The target is dynein light chain from Schistosomatidae.

Target sequence: MSFGKAVVKNADMEPVMQEDAVQIAAVAREKYEVDKDIATYIKQHFDRKYGRTWHCIVGKQYGSDVSHEERSFIYFFLGDRAILLYKSG

Starting nanobody, numbered sequentially along its chain: QVQLVESGGGMVQPGGSLRLSCAASGFTFSDYYMSWVRRAPGKGPEWVSTIGRGGLLLYYADSVKGRFTISRDNAKNTLYLQMNSLKPEDTALYYCARQSLGGDSFFDFDHWGQGTQVTVSS

Co-folded model of the target and the binder:
């Protein structure tokens, strides 16, 4: 898609799930311009497919520190957006 | 027979560039994550970079971020590593590695080539 390749910065997640995260993020970025709407779309996809409760943060620059369940964390860049996606709760 | 053949190594001065290639045969290249791994003199293997099956997912070791770019051409069954701003610390034998389909970790390699030597010196 037009946002192209993702650079994964940190992950504790199965490769197939990492692929899904990047693919749904690309769809979300084509569909929405507002970062919150992008994050909601990604989070809702993951909640439906992998069970609750996922959290997603999208932005150009931010710090974060989260606790997450095993095998349920990815932090990646897609174009100019940093995307944090993890399961907690 | 799975074969991975690296090329493009050589001697280069600090700040220089090289482009490594890895020709793959004997398997469906586009089904596999592919990696570059390097071995410096007197050291164990060090993972450098990994690329996902469609070329969309890119992973880099901290030591090479911003300087190296991994890519692949699935039509040509070829993996690439563009290395810019080379440092003496990048001197190593560079291997192309195929990731296992087991799915546990992208550091679990089942095949690799003979390597191509990269030497960065004044």

All structures and binding effects here come from computation, not measurement.

## Positions 56 and 57

With glutamate in place of Leu56 and tryptophan in place of Leu57, the variant is predicted to bind far worse than the starting nanobody, our first reference. In the binder's CDR2 loop, Leu56 makes a backbone hydrogen bond with target Ala6, while Leu57 rests against target Gln18, Glu19 and Val22. The variant cannot be placed reliably; tryptophan may be too bulky against that helix.

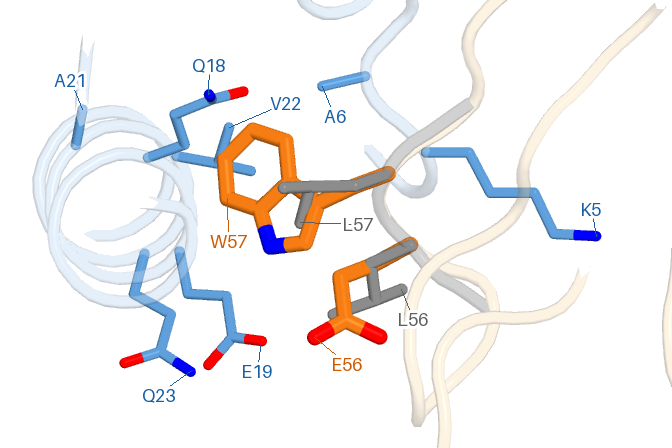
Glu56 and Trp57 (orange) overlaid on the reference leucines (gray), with target residues including Ala6, Glu19 and Val22 (blue). Only one of the repeated predictions is pictured each time, with dashes for its possible hydrogen bonds; the text goes by what most predictions agree on, which may be fewer bonds.

## Positions 56 and 58

Tyrosine in place of both Leu56 and Leu58 is a predicted loss for binding. Leu58 lies against target Lys5 and Val7, its backbone hydrogen-bonded to target Ala6 and Val8. Larger rings might disturb this strand pairing, though the variant's binding geometry is uncertain.

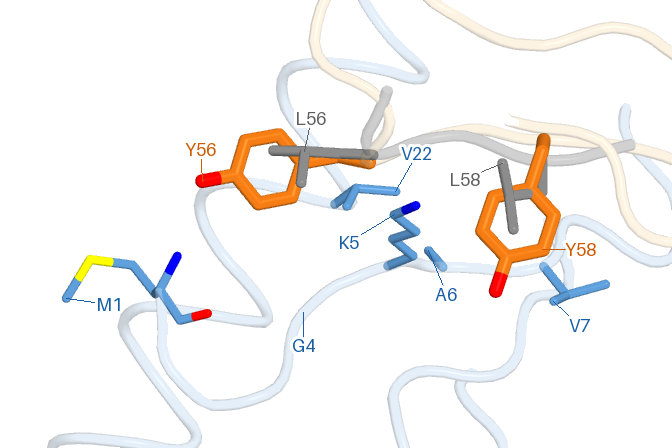
Tyr56 and Tyr58 overlaid on the reference pose, near target Lys5, Ala6 and Val7.

## Positions 57 and 58

Lysine in place of Leu57 and asparagine in place of Leu58 would seem to leave predicted affinity far lower. No dependable complex emerges. Both leucines cover target valines, so polar replacements plausibly sacrifice hydrophobic packing.

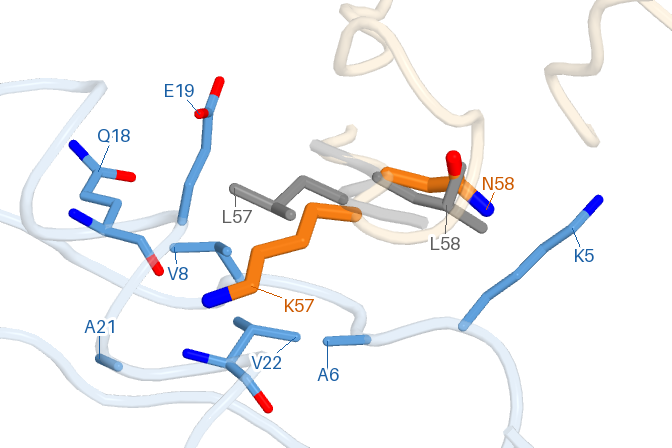
Lys57 and Asn58 overlaid on the reference pose, near target Ala6, Val8 and Val22.

## Positions 33 and 56

The binder bearing valine in place of Tyr33 and asparagine in place of Leu56 is predicted to fall far short of the reference. Tyr33, in CDR1, touches and hydrogen-bonds to target Glu19. Valine's side chain cannot supply that bond, but without a reliable structure neither substitution can be singled out.

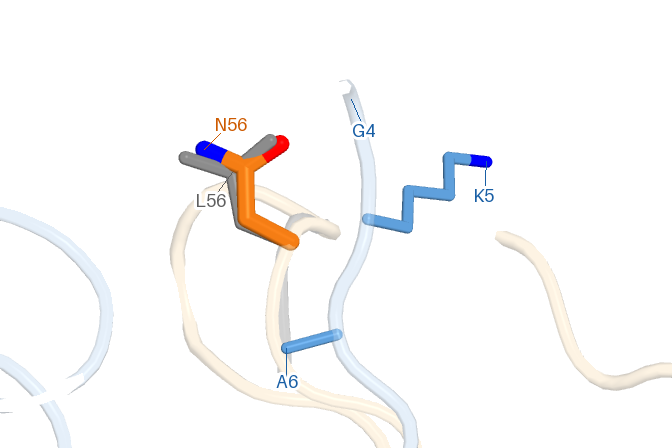
Asn56 overlaid on the reference pose, near target Gly4, Lys5 and Ala6.

## Positions 53 and 58

The expected effect of tyrosine in place of Arg53 and threonine in place of Leu58 is much weaker binding. Arg53 forms a salt bridge with target Glu19, which neutral tyrosine cannot reproduce, and threonine offers less nonpolar surface than leucine. Either could matter; the new contacts are unresolved.

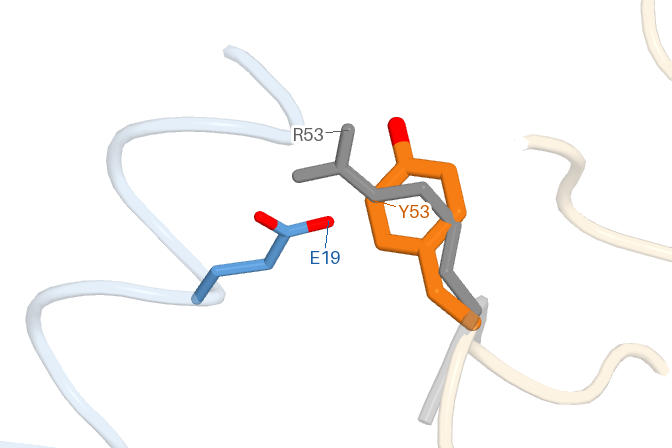
Tyr53 overlaid on the reference pose, near target Glu19.

## Positions 56 and 59

With isoleucine in place of Leu56 and methionine in place of Tyr59, predicted binding goes down. Tyr59 sits against target Val8 and Gln18, hydrogen-bonding to the latter. The variant's placement is unclear, but losing both ring and hydroxyl may contribute.

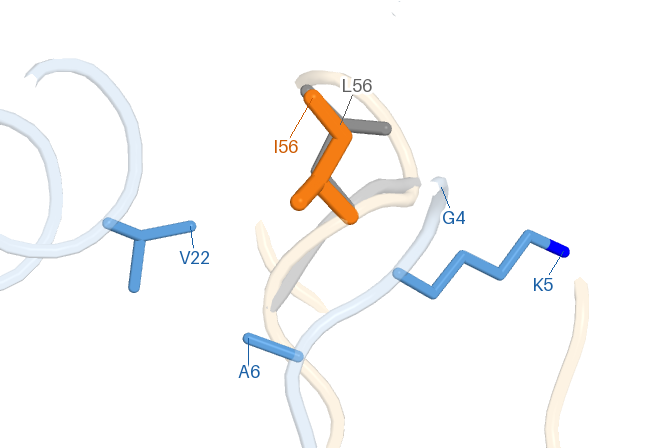
Ile56 overlaid on the reference pose, near target Lys5, Ala6 and Val22.

## Positions 104 and 106

Between the reference and a variant with histidine in place of Asp104 and isoleucine in place of Phe106, the better predicted binder is the variant. In CDR3, Asp104 only grazes target Glu14 and Arg71. His104 rests on that glutamate, hydrogen-bonds to it and adds a backbone hydrogen bond to the arginine. Removing a negative charge near a glutamate probably helps too.

Neither residue at 106 holds a steady contact here. Elsewhere, binder Tyr33 gains packing and a hydrogen bond with target Pro15, and binder Leu56 meets target Gly4. Both substitutions enter the reference.

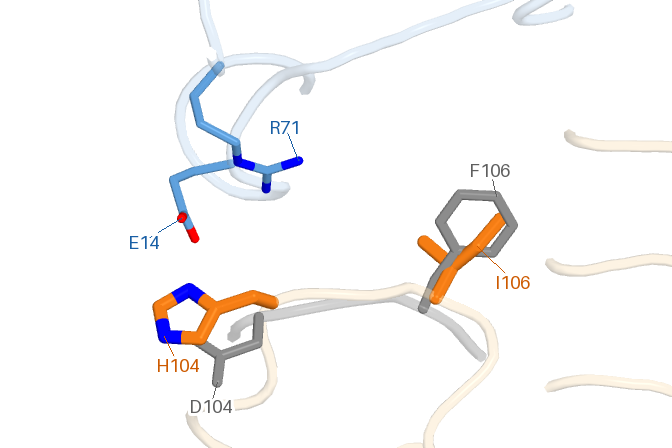
His104 and Ile106 in place of aspartate and phenylalanine, with target Glu14 and Arg71.

## Positions 57 and 58

Glutamine in place of Leu57 with valine in place of Leu58 is a large predicted loss. The leucines span the target's helix and strand, which a polar side chain and a shorter one may cover poorly. No trustworthy pose is available to confirm this.

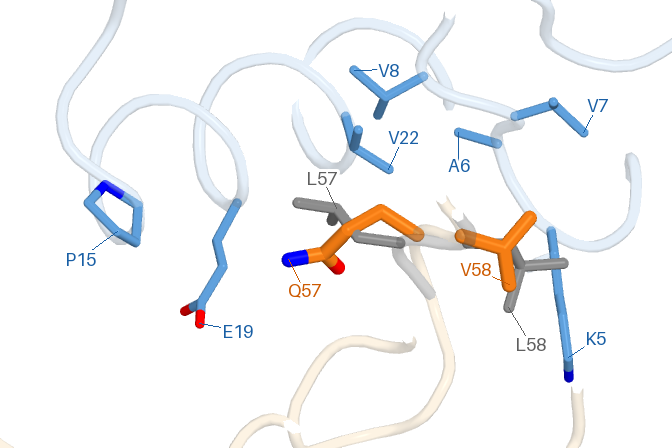
Gln57 and Val58 in place of the leucines, with target Val7, Glu19 and Val22.

## Positions 58 and 104

Isoleucine in place of Leu58 and aspartate in place of His104 appear to leave computed affinity far lower. The variant has no well-defined pose. Aspartate may restore repulsion with target Glu14, while isoleucine, branched nearer the backbone, may fit target Ala6 and Val7 less well.

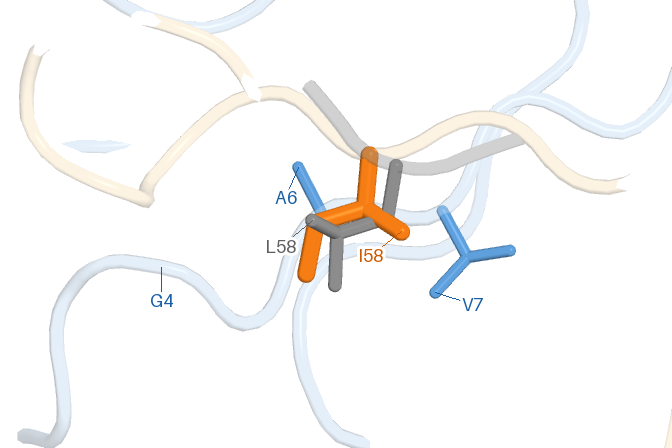
Isoleucine in place of Leu58, with target Gly4, Ala6 and Val7.

## Positions 101 and 103

The binder bearing lysine in place of Leu101 and serine in place of Gly103 is predicted to outperform the reference. Before and after, position 101 has no lasting target contact and 103 merely brushes target Pro15. Binder Tyr33 and Leu56 lose their added contacts with target Pro15 and Gly4, so the contacts do not explain the gain. This variant becomes the reference.

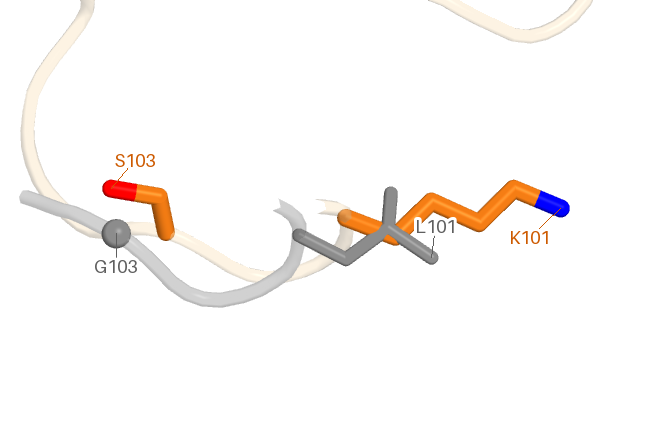
Lys101 and Ser103 in place of leucine and glycine, with no target residue near enough to draw.

## Position 33

The expected effect of phenylalanine in place of Tyr33 is stronger binding. The ring gives up its hydrogen bond to target Glu19 but stays against it and also meets target Pro15. Binder Arg53 adds packing and a backbone hydrogen bond with that glutamate, and binder Leu57 reaches target Val8. Closer packing apparently outweighs the lost bond, and Phe33 is carried forward.

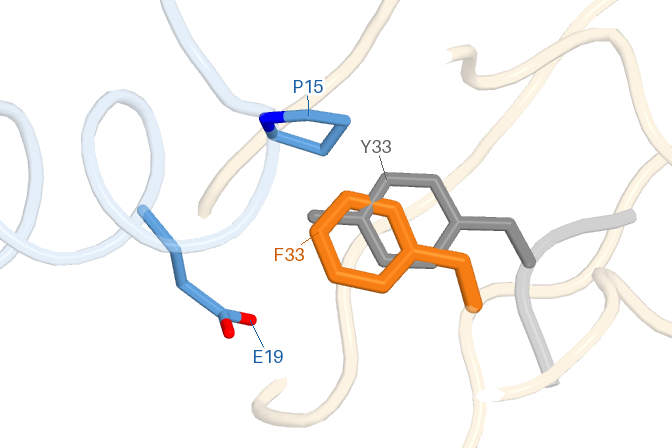
Phenylalanine in place of Tyr33, with target Pro15 and Glu19.

## Position 58

With tryptophan in place of Leu58, predicted binding drops sharply. Here a single substitution is responsible. Although no convincing complex emerges, the large indole probably cannot fit against target Lys5 and Val7 while preserving the backbone pairing.

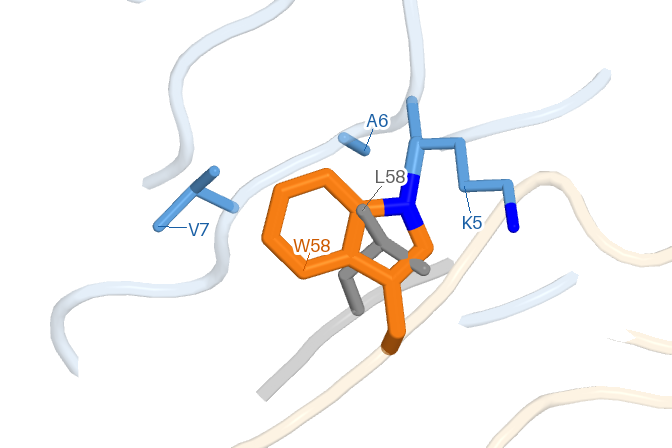
Tryptophan in place of Leu58, with target Lys5, Ala6 and Val7.

## Positions 59 and 106

Between the reference and a variant with phenylalanine in place of Tyr59 and leucine in place of Ile106, the better predicted binder is the reference, by far. Ile106 now touches target Pro15, as does its replacement. Phe59 still lies against target Val8 and Gln18 but loses the hydrogen bond to Gln18. That suggests the hydroxyl matters, though the change at 106 may share responsibility.

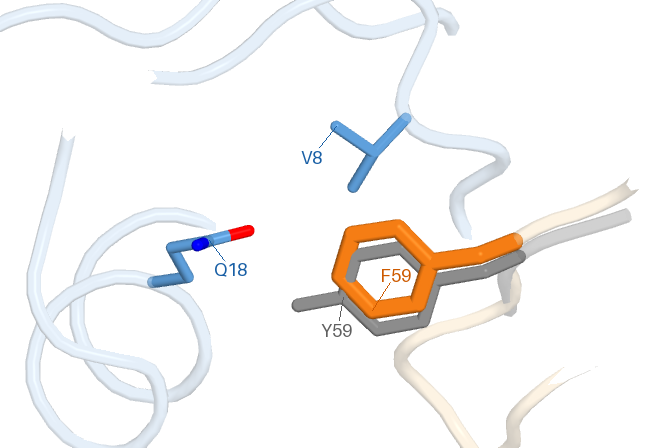
Phenylalanine in place of Tyr59, with target Val8 and Gln18.

## Positions 33 and 53

Valine in place of Phe33 with lysine in place of Arg53 is a large loss for modelled binding. Both original residues engage target Glu19. The new geometry is uncertain, but valine has less reach, and lysine, despite its charge, may not match arginine's broad hydrogen-bonding group.

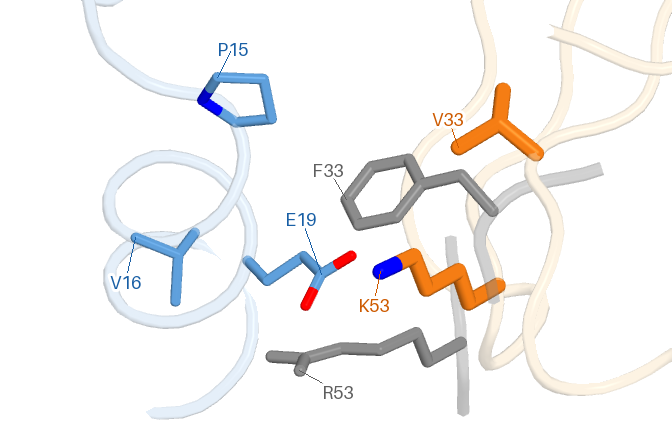
Val33 and Lys53 in place of phenylalanine and arginine, with target Pro15, Val16 and Glu19.

## Positions 53 and 59

Histidine in place of Arg53 and methionine in place of Tyr59 would seem to leave predicted affinity much lower. The variant cannot be positioned with confidence. Mostly neutral histidine probably forfeits the salt bridge to target Glu19, and methionine has no hydroxyl for target Gln18.

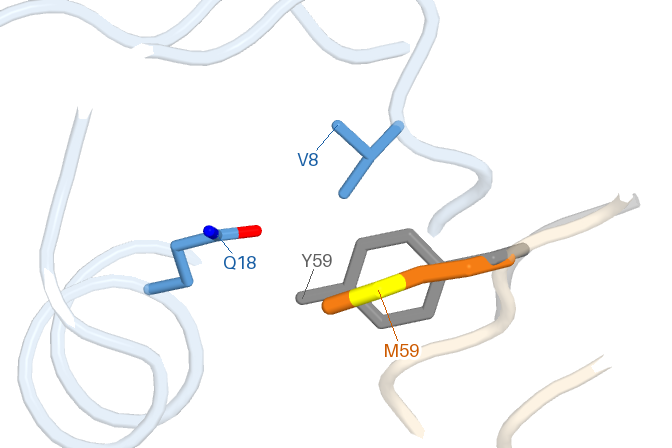
Methionine in place of Tyr59, with target Val8 and Gln18.

## Positions 58 and 104

The binder bearing isoleucine in place of Leu58 and lysine in place of His104 is predicted to underperform the reference by a wide margin. Ile58 keeps the backbone pairing but loses contact with target Val7. Lys104 trades a hydrogen bond to target Glu14 for a salt bridge, and binder Leu56 gains contact with target Lys5 and Val22. The lost valine packing may outweigh these additions, though lysine could also be a poorer fit.

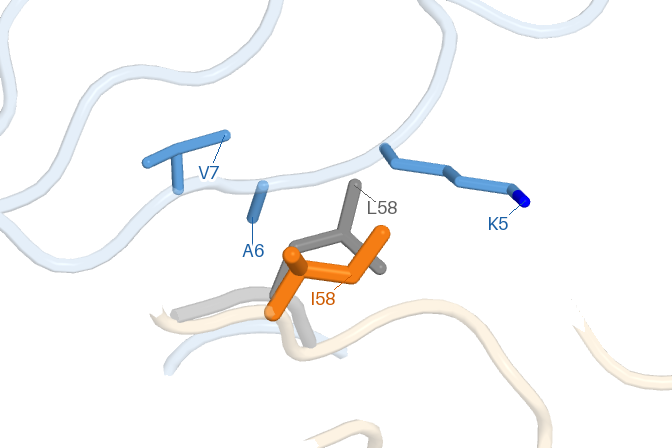
Isoleucine in place of Leu58, with target Lys5, Ala6 and Val7.

## What the target wants

The best design carries Phe33, Lys101, Ser103, His104 and Ile106. It is predicted to bind far better than the start, and its interface is modelled with moderate confidence.

Final sequence: QVQLVESGGGMVQPGGSLRLSCAASGFTFSDYFMSWVRRAPGKGPEWVSTIGRGGLLLYYADSVKGRFTISRDNAKNTLYLQMNSLKPEDTALYYCARQSKGSHSIFDFDHWGQGTQVTVSS

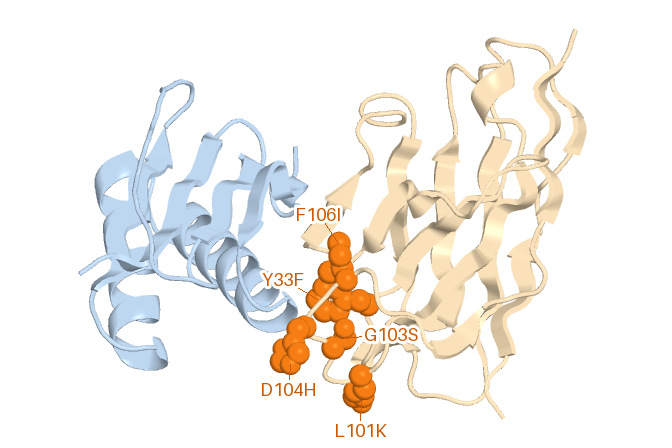
The final complex, with the target pale blue, the binder pale orange and substituted side chains as orange spheres.

The predictions favor a CDR2 whose backbone at 56 and 58 pairs with the target strand at Ala6 and Val8. They prefer leucine at 57 against the target helix, leucine at 58 over target Val7, arginine at 53 for target Glu19, and tyrosine at 59 to hydrogen-bond with target Gln18. Around this core, they favor a nonpolar ring at 33 near target Pro15 and histidine at 104 facing target Glu14, the latter introduced together with Ile106. Lys101 and Ser103 help as a pair, for unclear reasons.

Avoid tryptophan at 58, and probably polar residues at 57 and 58 or an acid at 104. Every variant that alters CDR2 lowers predicted binding, even with conservative substitutions, although most change two residues at once.